# Nanobody replacements against GrlR

The target is the T3SS negative regulator GrlR from Rhizomicrobium palustre.

Target sequence: MRDGLYRSWFKGPFAQGSSAIILLDGKAASSDPGHSYIGSFTDVDGHLHAEVQAKRHTGLRFPGAVADLDEFTIICDGPSTQESATLKGFIPEVPGVALEIRLSWVDEV

Starting nanobody, numbered sequentially along the chain: EVQLVESGGGVVQPGGSLRLSCAASGSISSRSNVAWYRQAPGKQRELVALITSTRSIKSADSVKGRFTISRVNAKDTVYLQMNSLRPEDTALYYCYMGNLGTDYSPEYWGQGTLVTVSS

A model of the two together, with the target as the first chain:
């Protein structure tokens, strides 16, 4: 995975959507109206592994949140290329939740 | 297919220690994420501790400083060292393994091992 700005698409049991993610120097960063998402990734032999901490950044509760928690973790794994990844994820704090995430490179940052 | 077998549960007095083991019937991938969960009667299953493929560790606040997760990939085994046990630690403890790295392998769960902390 090259560094840059990525389009993300995600699907979970209660929501799906898209957002922008920055991958830079082994770090991942994104935000939505409810939570910030800050984490790290490794990309070894076409396998991307990411560990992301979600933290609520607002006092309001938004409909369609992935989890109704102030803080939670997303662990993702899947095949990668230089400009794309197809990931499966889970939330350790909420067993039984499965996430599907797809990344596509958009531009340099 | 991978089977997970937990062992090391039992009855212990408060303040005691136990070491749980989880053996995989196949090789543990270096890409797998492994965890211990527990479920007390009438409660939902909750995370106890996680160790990822990159060796990052996350533990529940209720067990921090008392429980230690570890993995020995060469033995296909995951451990949970439980110290300073309390009655509220009484639960069925489950081993979890996910992501074997090659084809979106399913999550694997053990059958559980019972830990009882009685005063």
């Amino acid at each position: 995975m090259r560094d840059g700005l990525y389009r993300s698409w995600f699907k979970g049991p209660f929501a799906q959507g898209s957002s922008a993610i920055i991958l830079l120097d082994g770090k991942a960063a994104s935000s939505d109206p409810g939570h910030s998402y800050i984490g790290s990734f490794t990309d070894v032999d076409g396998h991307l592994h990411a560990e992301v901490q979600a933290k609520r950044h607002t006092g309001l509760r938004f409909p369609g949140a992935v989890a109704d928690l102030d803080e939670f973790t997303i662990i993702c794994d899947g095949p990668s290329t230089q400009e794309s990844a197809t990931l499966k994820g889970f939330i350790p704090e909420v067993p039984g939740v499965a996430l599907e995430i797809r990344l596509s490179w958009v531009d340099e940052v | 297919e991978v089977q997970l077998v937990e062992s090391g549960g039992g009855v212990v007095q408060p303040g005691g220690s136990l070491r749980l083991s989880c053996a995989a019937s196949g090789s543990i991938s270096s890409r797998s994420n492994v965890a211990w969960y527990r479920q007390a009667p009438g409660k939902q299953r909750e995370l106890v501790a996680l160790i990822t493929s990159t060796r990052s560790i996350k533990s529940a606040d209720s067990v921090k400083g008392r429980f230690t997760i570890s993995r020995v990939n060469a033995k296909d085994t995951v451990y949970l060292q439980m110290n300073s046990l309390r009655p509220e630690d009484t639960a069925l403890y489950y081993c979890y393994m996910g992501n074997l790295g090659t084809d979106y392998s399913p999550e694997y769960w053990g059958q559980g091992t019972l830990v009882t902390v009685s005063s």

All structures and outcomes here are computed predictions, and none has been measured in the lab.

## Round 1: K58R+Y96H+N99Y

Predicted affinity after K58R+Y96H+N99Y is sharply reduced from the starting design. The binder's Arg58 keeps the lysine's salt bridge to target Glu93 and adds hydrogen bonds to Gln53 and Thr73. His96 still meets target Phe90, though with a smaller, more polar ring, and position 99 trades target Asp77 for His47. These contacts don't readily explain so large a drop.

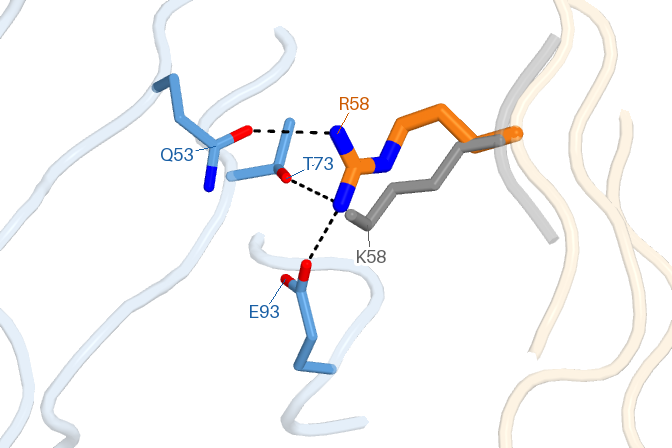
K58R beside target Gln53, Thr73 and Glu93, with the old side chain gray, the new one orange and target residues blue. These views use one predicted model apiece and draw its polar contacts as dashes; a bond that most other predictions lack is treated as absent in the text.

## Round 2: S56D+Y104A

With S56D+Y104A, the predicted association deteriorates badly. The binder's Ser56 hydrogen-bonds to target Glu51, whereas aspartate puts a negative charge beside that carboxylate. Ala104 gives up the tyrosine's contact with target Pro79, and binder Leu50 also loses Ile75. Both charge repulsion and lost packing are plausible causes.

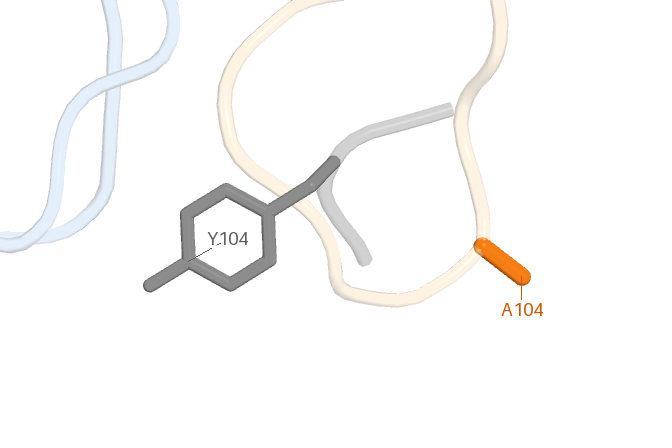
Y104A, with the old binder laid onto the new pose and no target residue close enough to draw.

## Round 3: T52N+K58H+G101R

T52N+K58H+G101R is modelled as a major regression from the best design so far. The variant has no reliable pose, so its contacts can't be read. It replaces the binder's Thr52, which hydrogen-bonds to target Glu51, and Lys58, whose long, charged side chain reaches Glu93. Histidine is shorter and mostly neutral, making it an unlikely stand-in. Gly101 has no steady contact to lose.

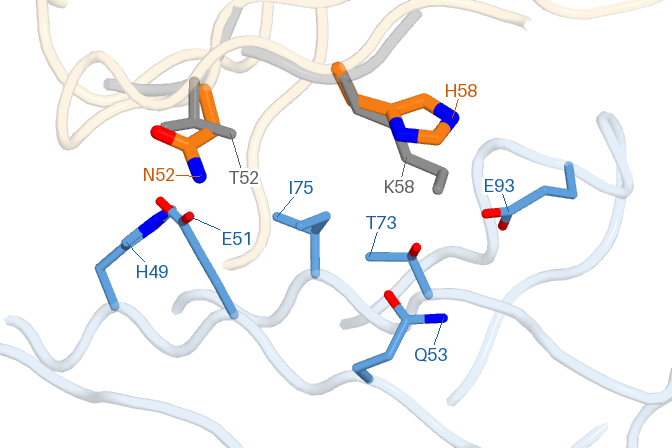
K58H and T52N laid onto the earlier pose, near target Glu51, Thr73 and Glu93.

## Round 4: S53P+Y96L

S53P+Y96L is likely a large setback. Again the complex can't be modelled with confidence. Proline lacks the hydroxyl and backbone NH of the binder's Ser53, a hydrogen-bond partner of target His49, and it may constrain CDR2. Leu96 removes the aromatic ring that lies against target Phe90. Either could be responsible.

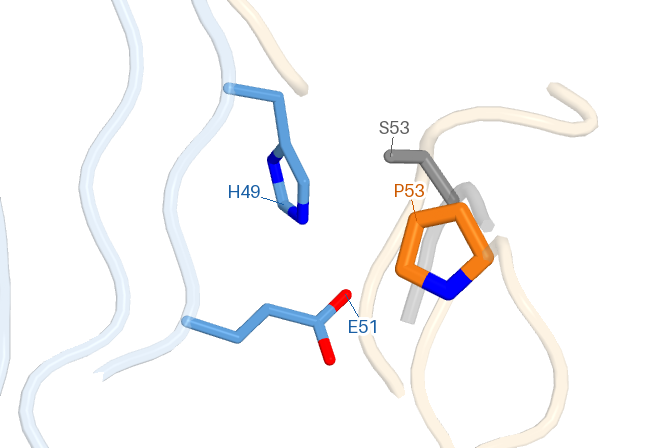
S53P near target His49 and Glu51.

## Round 5: R31M+Y96S+G101S

Computed affinity after R31M+Y96S+G101S is greatly reduced. With no trustworthy pose, only the old contacts offer clues. The binder's Arg31 rests against target His47 and Tyr96 against Phe90, while Gly101 has no regular partner. Serine is far too small to cover what tyrosine does, which makes position 96 a reasonable suspect.

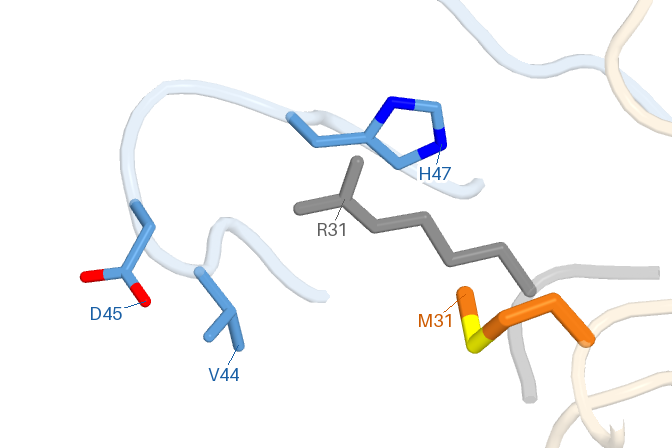
R31M near target Val44, Asp45 and His47.

## Round 6: R31Y+S53F+T54I

With R31Y+S53F+T54I, the predicted association seems to hold. The binder's Tyr31 keeps the contact with target His47. Phe53 lies against His47 and His49, and Ile54 against His49 and Glu51, but the hydrogen bonds from Ser53 and Thr54 are gone. Binder Tyr104 gains one to His47. New packing may roughly offset the lost polar contacts, and the starting design stays in place.

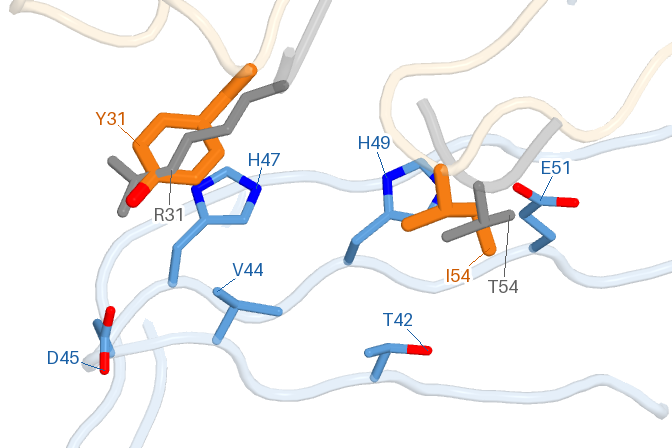
R31Y and T54I near target His47, His49 and Glu51.

## Round 7: R31V+Y104Q

R31V+Y104Q is predicted to fall far behind the best design so far. No dependable pose emerges. Valine has much less reach toward target His47 than the binder's Arg31, and glutamine lacks the flat ring that Tyr104 sets against target Pro79. Both Tyr104 replacements accompany large losses, though neither is tested alone.

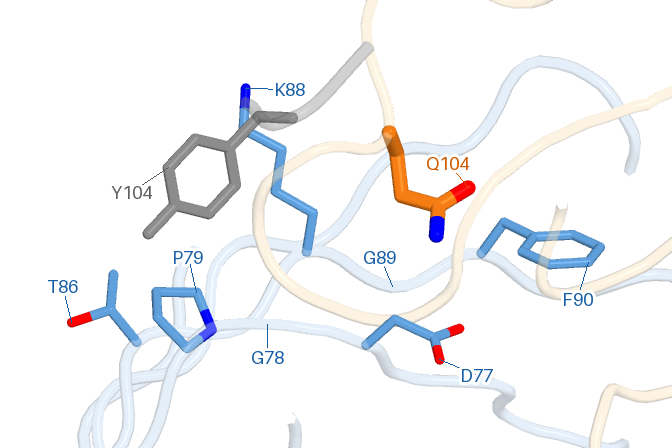
Y104Q laid onto the earlier pose, near target Asp77, Pro79 and Lys88.

## Round 8: K58R+Y96W+G101L

K58R+Y96W+G101L is likely a setback. This time the binder's Arg58 touches target Thr73 without the Glu93 salt bridge, while Trp96 stays on Phe90. Leu101 reaches target His47 and Asp77, Leu100 meets Cys76 and Asp77, and Thr54 gains a hydrogen bond to His49. However, binder Asn33 loses its bond to Asp77. The added contacts may not repay the lost polar ones.

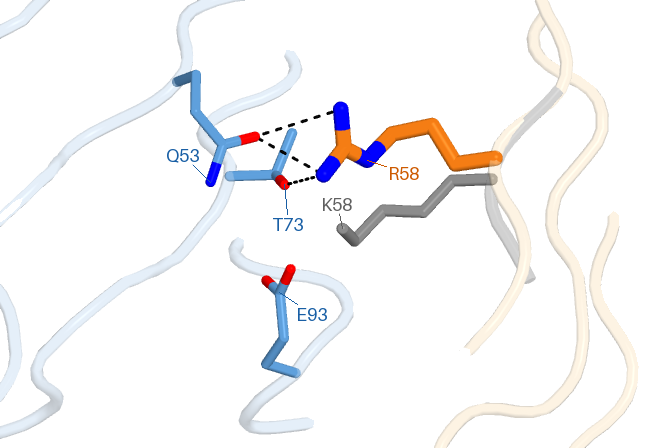
K58R near target Gln53, Thr73 and Glu93.

## Round 9: L50S+T52I

Modelled affinity after L50S+T52I is much reduced. The pose is too uncertain to interpret. The binder's Leu50 covers target Ile75 and Pro92, a nonpolar patch that suits a small, polar serine poorly. Isoleucine keeps the branching of Thr52 but has no hydroxyl for target Glu51. The pair probably damages both kinds of contact.

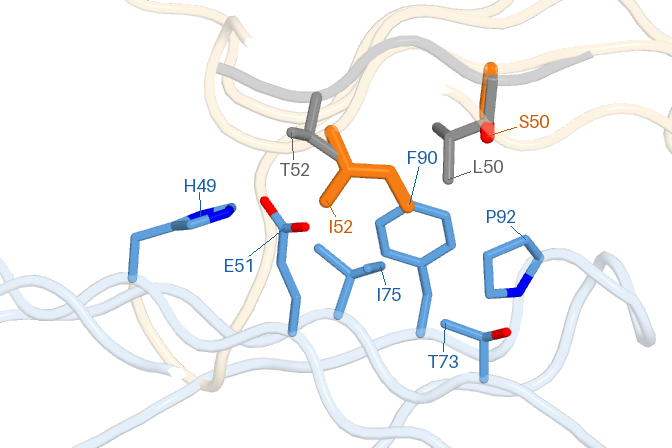
T52I and L50S laid onto the earlier pose, near target Glu51, Ile75 and Pro92.

## Round 10: T54Q+G98W+L100Y

With T54Q+G98W+L100Y, the predicted association improves. Two CDR3 positions that had no steady contact now engage the target: Trp98 lies over Gly89 and Phe90, and Tyr100 meets His47, Asp77, Gly78 and Lys88. A target glycine leaves room for a broad ring to approach the strand.

Binder Gln54 stays against His49 but drops the threonine's hydrogen bond to Glu51, and Asn33 loses its bond to Asp77. The aromatic packing plausibly outweighs these costs. All three replacements are carried forward.

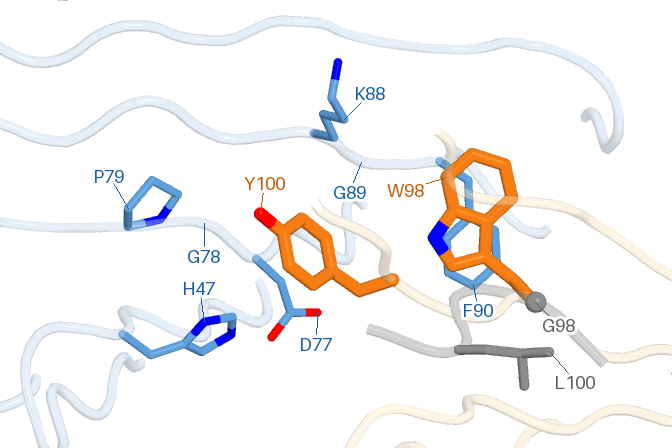
L100Y and G98W near target His47, Asp77, Lys88, Gly89 and Phe90, with the old binder laid onto the new pose.

## Round 11: R31V+Y100V

R31V+Y100V is computed to be a steep regression from the best design so far. The binder's Val31 only grazes target His47, losing the hydrogen bond that Arg31 now makes there. Val100 keeps Asp77 but no longer reaches His47, Gly78 or Lys88. Binder Asn33 regains its Asp77 bond while leaving Phe90, and small gains at Tyr37 and Lys58 don't rescue the design. Shortening both side chains probably uncovers too much of the target.

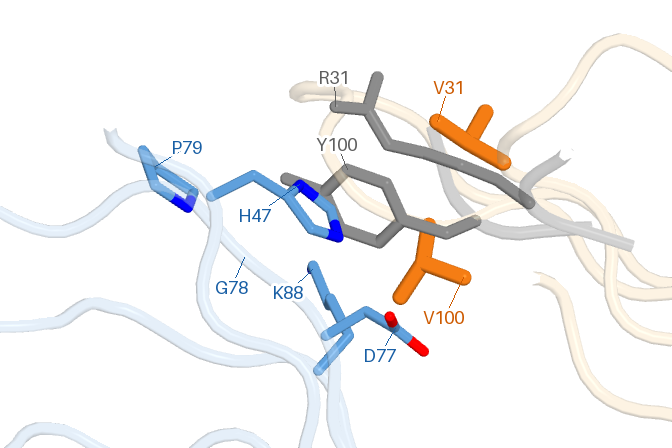
Y100V and R31V near target His47, Asp77, Gly78 and Lys88.

## Round 12: N33H+T102D+P106V

N33H+T102D+P106V is likely an improvement. The binder's His33 keeps the asparagine's contact with target Phe90, adds Ile75 and restores a hydrogen bond to Asp77. A ring that can also donate a hydrogen bond suits this boundary between nonpolar and acidic residues. Binder Asp102 meets target Pro79, where threonine only brushed Lys88, and position 106 remains out of steady contact.

Elsewhere, binder Tyr100 gains a bond to Asp77 but leaves Gly78, Trp98 reaches Ala98, and Lys58 rests on Thr73. Arg31 and Ser53 loosen from the target histidines. His33 is an appealing explanation but isn't isolated, and all three replacements are kept.

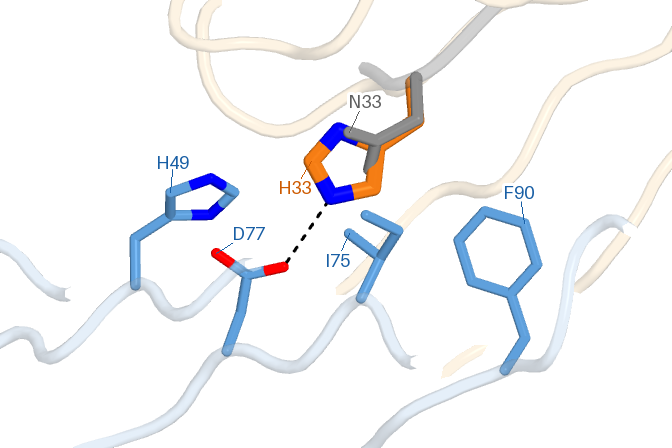
N33H among target His49, Ile75, Asp77 and Phe90.

## Round 13: R31K+T52L

Predicted affinity after R31K+T52L is reduced. Binder position 31 goes from a faint contact with target His47 to none that lasts. Leu52 touches target Glu51 and Ile75 but can't make the threonine's hydrogen bond. Binder Leu50 loses Ile75, Lys58 loses Thr73 and Tyr100 loses its Asp77 bond, although Gln54 gains one to His49. As with the other Thr52 replacements, losing a small hydroxyl side chain beside Glu51 may be the problem.

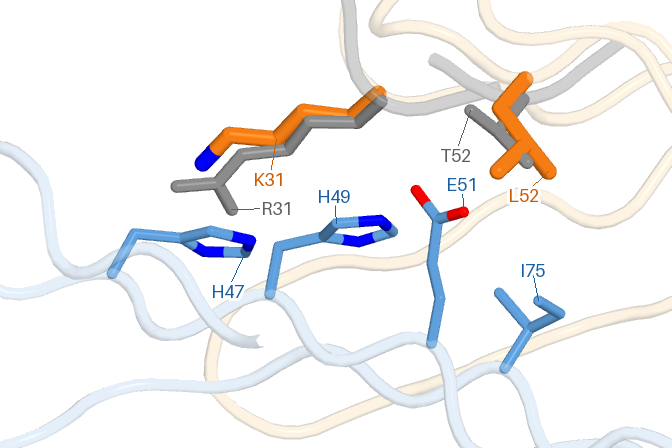
T52L and R31K near target His47, Glu51 and Ile75.

## Round 14: R55G+I57T+G101S

With R55G+I57T+G101S, the modelled association seems to hold. None of these binder positions touches the target steadily, before or after, and the only gain is framework Leu47 against target Pro92. G101S being tolerated here suggests that the other replacements drove the loss in round 5, although the background differs. The round 12 design is retained.

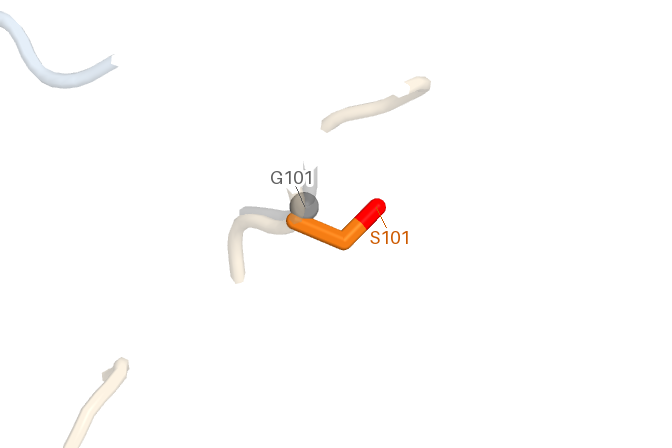
G101S, with no target residue close enough to draw.

## Round 15: V34L+N99L

V34L+N99L is predicted to improve on the best design so far. Neither binder position, in CDR1 and CDR3 respectively, has a steady target contact before or after. Binder Leu47 gains target Pro92, but that also happens in round 14 without benefit, so the contacts don't explain the result. The leucines might support the loops from within the nanobody. Both are carried forward.

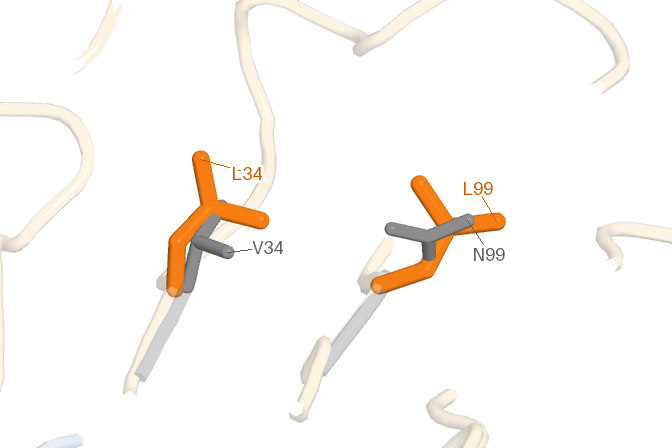
V34L and N99L, with no target residue close enough to draw.

## Round 16: S53N+S105G

S53N+S105G is likely a wash. The binder's Asn53 skims target His49, as serine does, and also Asp77. Gly105 gives up most of the serine's contact with target Lys88. Meanwhile binder Trp98 picks up Lys88, Gln54 hydrogen-bonds to Thr42, and Lys58 forms a salt bridge with Glu93. These shifts bring no clear net gain, and neither replacement is kept.

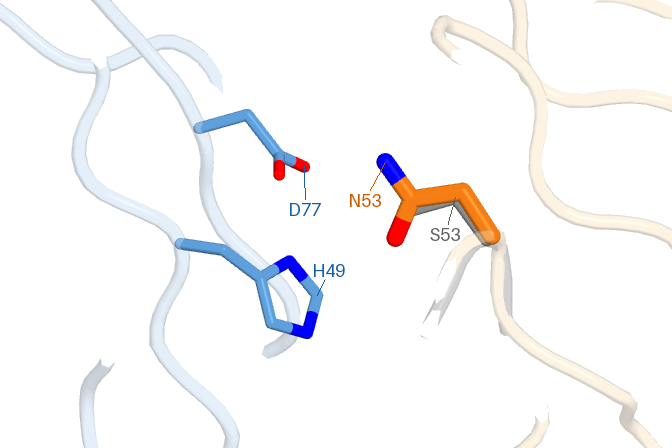
S53N near target His49 and Asp77.

## Round 17: S53T+K58S+W98I

Expected affinity after S53T+K58S+W98I is sharply reduced. The binder's Thr53 stays marginal near target His49 and Asp77, while Ser58 loses Thr73. Ile98 keeps Phe90 but not the tryptophan's contacts with Gly89 and Ala98. Binder His33 also leaves Phe90 and Tyr100 loses its Asp77 bond, despite new contacts from Tyr96 to Pro95 and Tyr100 to Lys88. The smaller side chains at 58 and 98 are the likeliest causes.

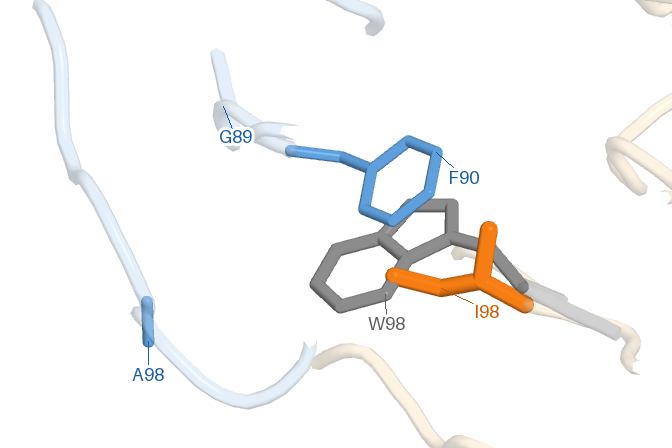
W98I near target Gly89, Phe90 and Ala98.

## What this target wants

The best design overall comes from round 15 and carries N33H+V34L+T54Q+G98W+N99L+L100Y+T102D+P106V. It is predicted to bind far better than the start, with a confidently modelled interface.

Final sequence: EVQLVESGGGVVQPGGSLRLSCAASGSISSRSHLAWYRQAPGKQRELVALITSQRSIKSADSVKGRFTISRVNAKDTVYLQMNSLRPEDTALYYCYMWLYGDDYSVEYWGQGTLVTVSS

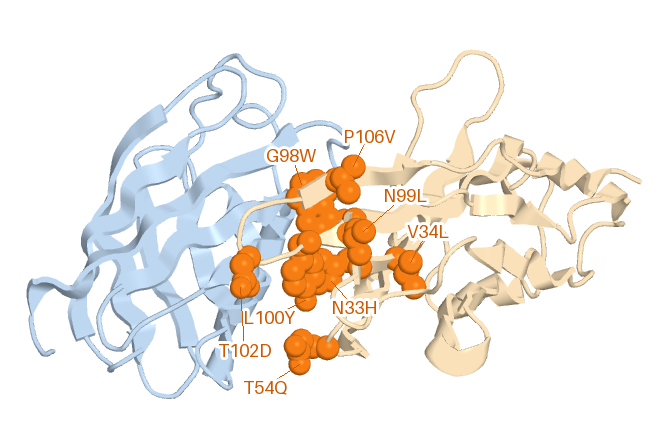
The final complex, with the target pale blue, the binder pale orange and side chains that differ from the start as orange spheres.

The predictions favor broad rings over the target's strands: binder Tyr96 and Trp98 around Phe90, with the tryptophan extending to Gly89 and Ala98. At target Asp77 they favor rings that also hydrogen-bond, namely binder His33 and Tyr100.

The nonpolar patch of target Ile75, Pro92 and Pro95 is covered by binder Leu50 and the framework residues Tyr37, Leu47 and Trp109, with Tyr37 also bonding to the Pro92 backbone. Target Glu51 appears to want small hydroxyl side chains, supplied by binder Thr52 and Ser56. Around the edge, binder Gln54 meets His49, Lys58 meets Thr73 and Ser105 meets Lys88.

The predictions argue against a negative charge beside target Glu51, a small polar residue at binder position 50, and shrinking Trp98 or Tyr100. Every variant that replaces Thr52, Lys58, Tyr96 or Tyr104 also fares worse, even when the substitute is chemically similar. Since replacements always come in groups, these preferences are inferences rather than proven effects of single residues.